The target is neurotoxin LmNaTx34.2 from Lychas mucronatus.

Target sequence: DGYLMVRAGREKGCKIWCVINNEYCDKDCKLKGGNYGYCYFWKLACYCEGLPTSSPDIWTYEKNTCST

Starting antibody Fv, with VH and VL each numbered sequentially: VH: QVQLVESGGGVVRPGRSLRLSCAASGFSLSKNYMNWVRQAPGKGLEWVAYIYSETDFTYYRDSVKGRFTISRDDSKNTLYLQMNSLRTEDTAVYYCARTYNDEEDDDHDIIYIDVWGLGTTVTVSS VL: DIVMTQSPLSLSVTPGEPASISCRSSQSDPPPPRDNYLDWYLQKPGHSPQLLIYLASNRASGVPDRFSGSGSGTEYTLKISRVEAEDVGVYYCMQMFQFNPTFGQGTKLEIK

Every effect described here rests on a structure prediction model's score for the interface, so structures and outcomes alike are computed rather than measured.

The first design combines VH D106P with VL R34H and ranks as poorly as the starting Fv, which remains the baseline. The replacements remove a negative charge from CDR-H3 and a positive one from CDR-L1, but neither Fv can be placed reliably on the toxin.

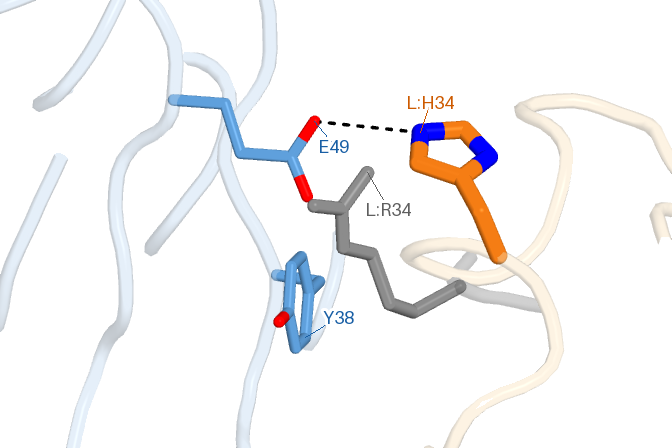
VL R34H is shown with target Y38 and E49, with the old side chain in gray, the new one in orange and target residues in blue. These views use one predicted model apiece and draw its polar contacts as dashes; the description keeps to bonds found in a majority of the models.

VL F99I, in CDR-L3, leaves the ranking just as low. A branched aliphatic side chain replaces an aromatic ring, and with the docking still uncertain there are no dependable contacts to compare.

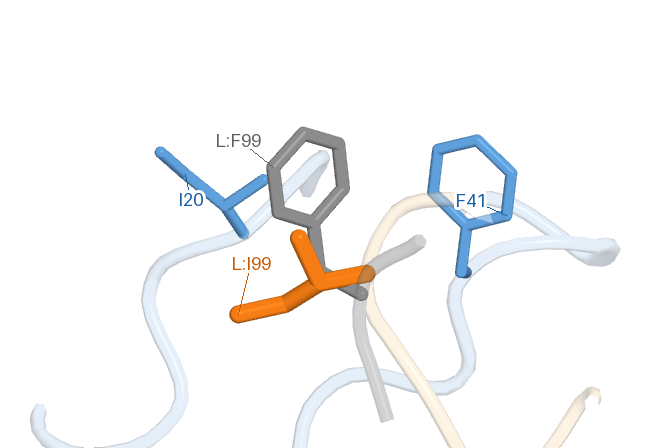
VL F99I is shown with target I20 and F41.

Pairing VH D105L with VL M96L is no better by the score. CDR-H3 trades a charge for a hydrophobic group and CDR-L3 changes conservatively, yet no convincing binding mode emerges.

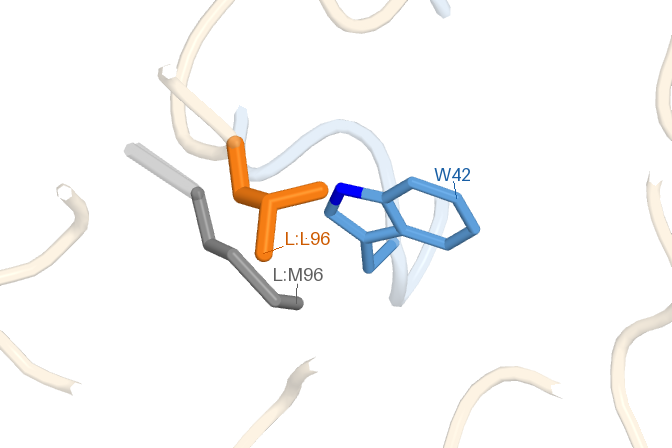
VL M96L is shown with target W42.

VL P33R on its own ranks level with the baseline. Arginine lifts proline's restriction on the backbone and adds a positive charge to CDR-L1, but the position of the Fv stays unresolved.

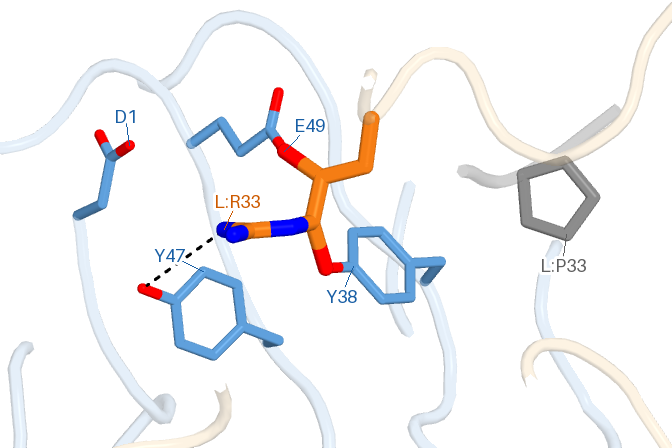
VL P33R is shown with target D1, Y38, Y47 and E49, with the old binder superposed on the new pose.

With VL P33K and VL Y37F, the design again ranks equally poorly. CDR-L1 gains a charge and loses a hydroxyl without finding a well-defined place on the toxin.

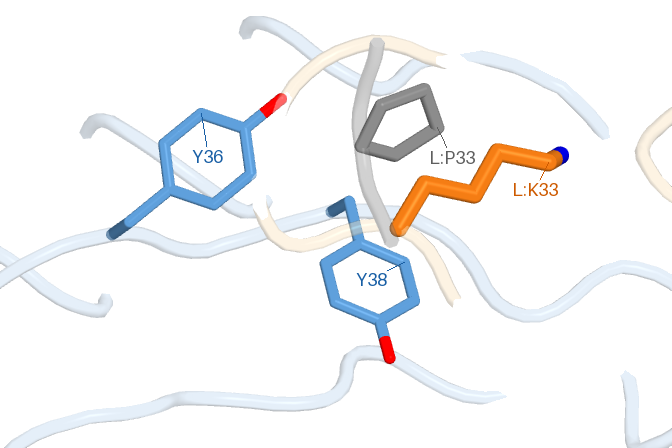
VL P33K is shown with target Y36 and Y38.

VH I111M together with VL P33M makes no difference to the ranking. Two flexible, hydrophobic methionines leave the docking in doubt, and the baseline is still the starting sequence.

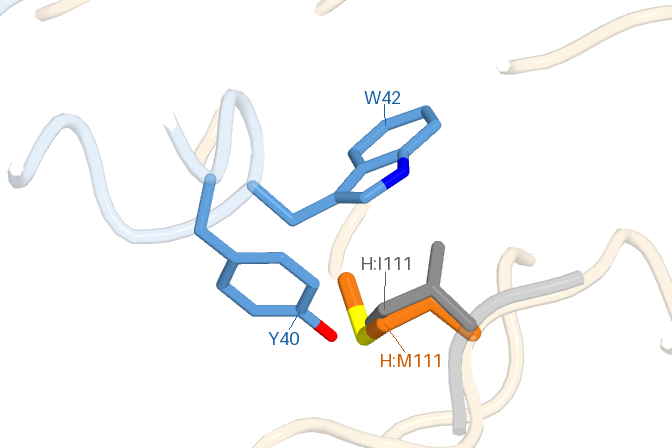
VH I111M is shown with target Y40 and W42, with the old binder superposed on the new pose.

A design carrying VH Y50I, VL P33Y and VL R34V is predicted to bind better, and all three replacements enter the baseline. There is now an interface to interpret. VH I50, in CDR-H2, rests against F41 and W42 in a loop of the target, while VL Y33 and V34 make no consistent contact with the toxin. A smaller hydrophobic side chain at VH 50 may leave room for those two large rings. That is an inference, since the replacements arrive together and the VL pair could act by reshaping CDR-L1.

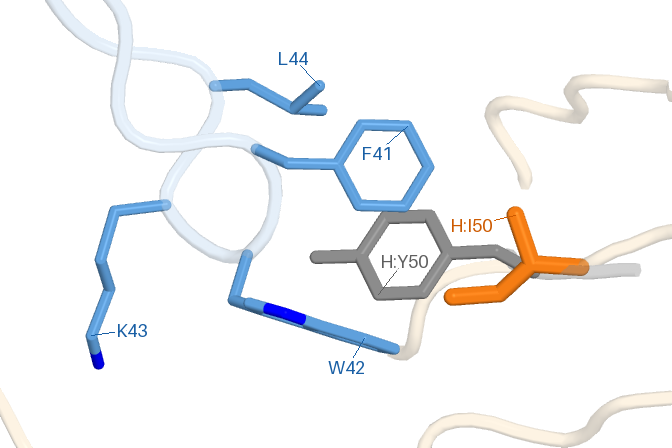
VH Y50I is shown with target F41, W42, K43 and L44.

VL Y33R ranks higher than this baseline and is carried forward. Where tyrosine has no regular partner, arginine lies against Y40 and Y47 on the target's strands. Its long side chain and flat, charged tip suit aromatic surfaces, which may explain the gain. Elsewhere, VH Y52 picks up target F41, while VH W47 loses that residue and VH I111 loses target Y40. Arginine at VL 33 does nothing for the starting Fv, so its benefit appears to depend on VH I50, VL V34 or both.

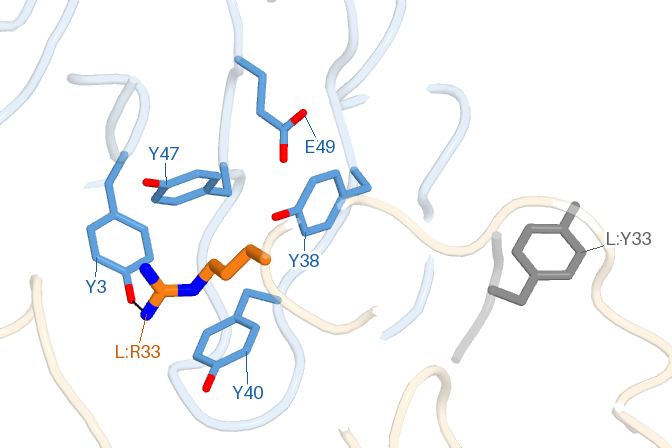
VL Y33R is shown with target Y3, Y38, Y40, Y47 and E49, with the old binder superposed on the new pose.

Tried in this new setting, VL F99I ranks about the same as the baseline and is not kept. Phenylalanine touches target I20 and F41, whereas isoleucine reaches only I20. The contact between the two aromatic rings therefore seems dispensable.

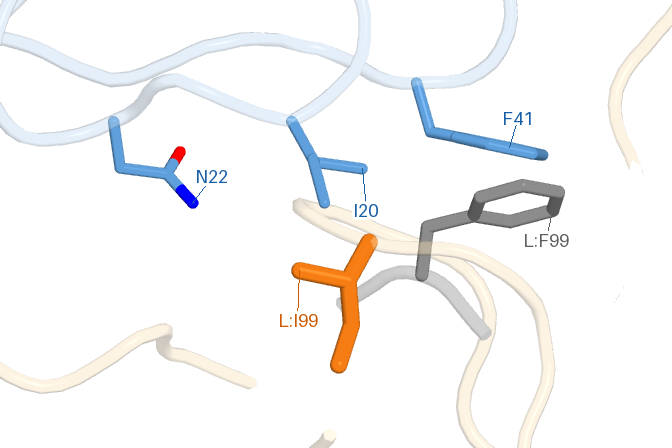
VL F99I is shown with target I20, N22 and F41.

VH Y52I, in CDR-H2, leaves predicted binding essentially unchanged, so tyrosine stays. That tyrosine hydrogen-bonds to the backbone of target F41 and nestles against F41, W42 and L44, of which isoleucine retains only L44. VH Y59 also loses target I20. New CDR-H3 contacts may compensate: VH D105 makes a backbone hydrogen bond with target Y61, VH D106 leans on the same residue, and VH H108 meets target Y3.

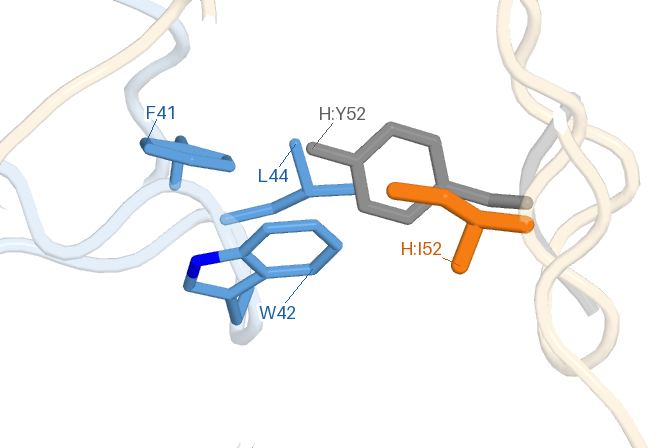
VH Y52I is shown with target F41, W42 and L44.

At the same position, VH Y52M is roughly tied with the baseline and is not adopted. Methionine touches target F41 and L44 but gives up the hydrogen bond and W42. VH F57 trades target W17 for F41, VH T99 loses target W42, and VH E104 gains a salt bridge to target K15 and a contact with K43. Taken together, the two replacements suggest that VH 52 accepts several hydrophobic shapes, with other contacts adjusting around it.

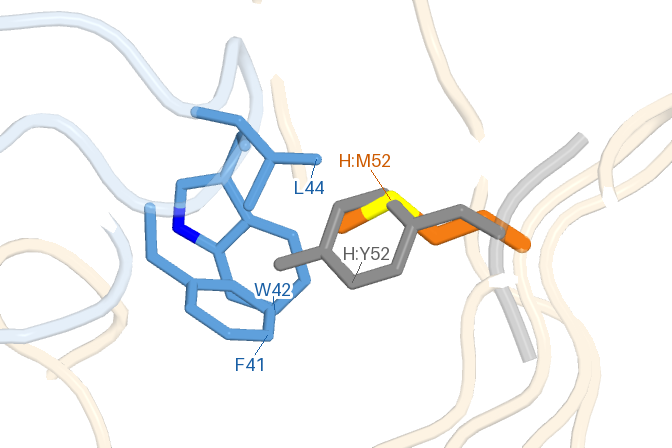
VH Y52M is shown with target F41, W42 and L44.

Combining VH D106E with VL F99M gives about the same rank, and the baseline holds. The longer glutamate loses aspartate's contact with target W59 and finds no lasting substitute. VL M99, like isoleucine before it, keeps target I20 but not F41. VH Y59 loses target I20, while VH D107 gains packing and a hydrogen bond with target Y47, and VH H108 reaches target Y38. These gains and losses plausibly cancel.

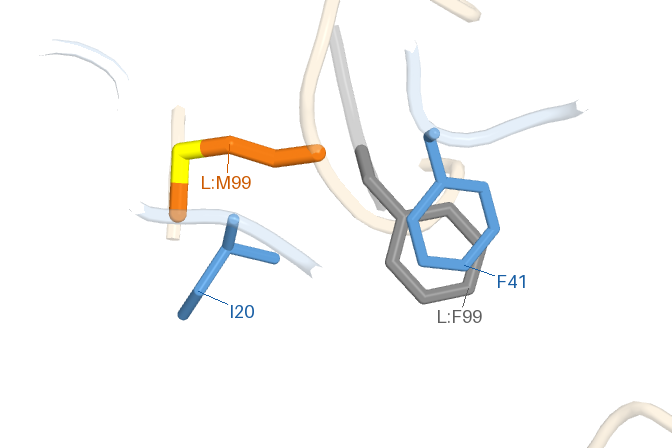
VL F99M is shown with target I20 and F41.

The design with VH T99I, VL V34H and VL M96L is inferior by the score and is set aside. VH 99 and VL 96 contact target W42 both before and after, and VL L96 adds a backbone hydrogen bond with target Y40. VL V34 touches only target Y40 in the current baseline, whereas histidine hydrogen-bonds to target Y3 and Y38 and lies against Y38, Y40 and Y47.

These local gains do not explain the drop, but the binder also shifts on the toxin. VH Y33 moves its hydrogen bond from the backbone of target W42 to that of F41 and now rests on F41, while VH Y52 loses both its hydrogen bond and its packing there. One possibility is that two altered side chains beside target W42 disturb its fit, although no single replacement can be blamed.

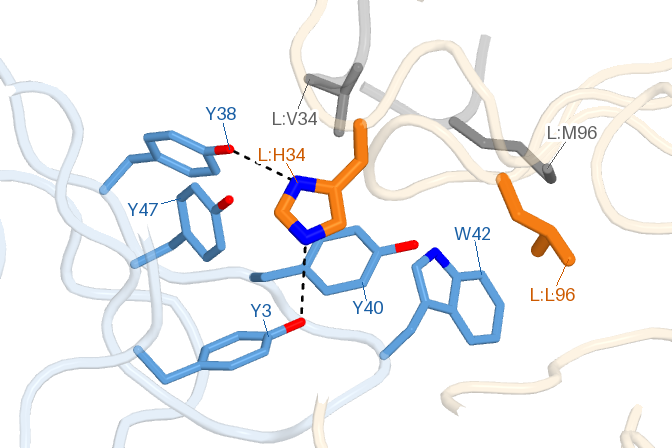
VL V34H and VL M96L are shown with target Y3, Y38, Y40, W42 and Y47.

VL P31R with VL V34H is predicted to bind better, and the pair joins the baseline. The direct contacts do little to explain why. VL P31 touches target Y36 and Y38, and arginine keeps only Y38. Histidine at VL 34 gives up valine's contact with target Y40 and merely grazes Y38, and VH Y59 loses target I20.

The benefit may instead come through CDR-H3, where VH D106 gains a backbone hydrogen bond with target K43, and VH D107 hydrogen-bonds to target Y38 and settles against Y40. Neither replacement is tested alone, and VL H34 occurs in both a higher-ranked and a lower-ranked design, so the credit belongs to the pair.

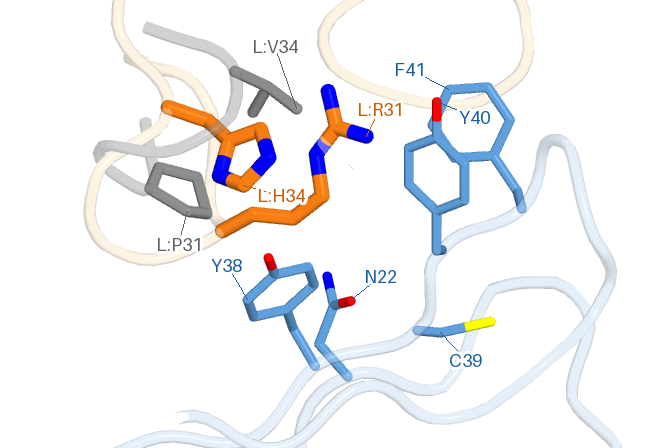
VL P31R and VL V34H are shown with target N22, Y38, C39, Y40 and F41, with the old binder superposed on the new pose.

This design is the best overall. It differs from the start by VH Y50I and VL P31R, P33R and R34H, and it ranks far higher, though its interface is predicted with only moderate confidence.

Its sequence is: VH: QVQLVESGGGVVRPGRSLRLSCAASGFSLSKNYMNWVRQAPGKGLEWVAIIYSETDFTYYRDSVKGRFTISRDDSKNTLYLQMNSLRTEDTAVYYCARTYNDEEDDDHDIIYIDVWGLGTTVTVSS VL: DIVMTQSPLSLSVTPGEPASISCRSSQSDPRPRHDNYLDWYLQKPGHSPQLLIYLASNRASGVPDRFSGSGSGTEYTLKISRVEAEDVGVYYCMQMFQFNPTFGQGTKLEIK

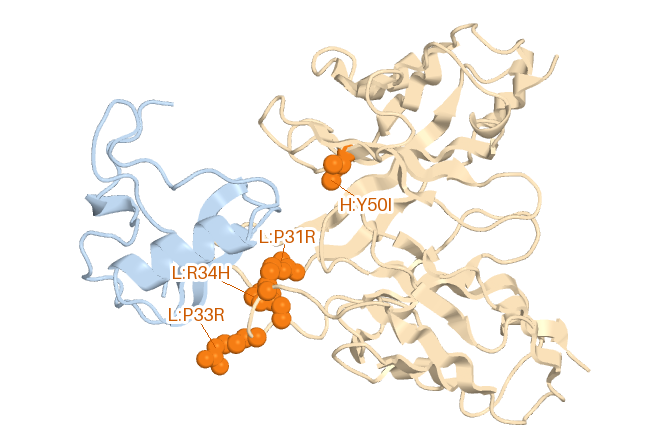
The whole final complex is shown with the target in pale blue, the binder in pale orange and the side chains that differ from the start as orange spheres.

Against this target, the predictions favor a hydrophobic cradle for the loop bearing F41 and W42. Target W42 is surrounded by VH Y33, I50, Y52, T99 and I111 and by VL M96, and the two VH tyrosines also hydrogen-bond to the loop's backbone. A compact hydrophobic residue at VH 50 is present in every improved design, although its effect is never isolated. Further out, VH F57 covers target W17, V19 and L44, VH Y59 meets target V19, and VL F99 touches target I20 and F41. VH 52 and VL 99 tolerate isoleucine or methionine in place of their rings, with no predicted gain.

Along the target's tyrosine-rich strands, the favored partners are mostly polar or charged. Arginine at VL 33 has the clearest support: it first lies against target Y40 and Y47, and in the best design it forms a salt bridge with E49. VL R31 and H34 are favored as a pair near target Y38, with VL P32 against target Y36 and Y38. An acidic CDR-H3 completes the modelled interface, with VH D105 pairing with target K15, VH D109 with target K43, and VH D107 hydrogen-bonding to target Y38.

The predictions argue against combining VH T99I, VL V34H and VL M96L, which shifts the binder despite adding local hydrogen bonds. They also give no support to the loop replacements tried while VH 50 is still tyrosine. What they favor is a snug fit around target W42, backed by arginine in CDR-L1 and acidic side chains facing the target's lysines.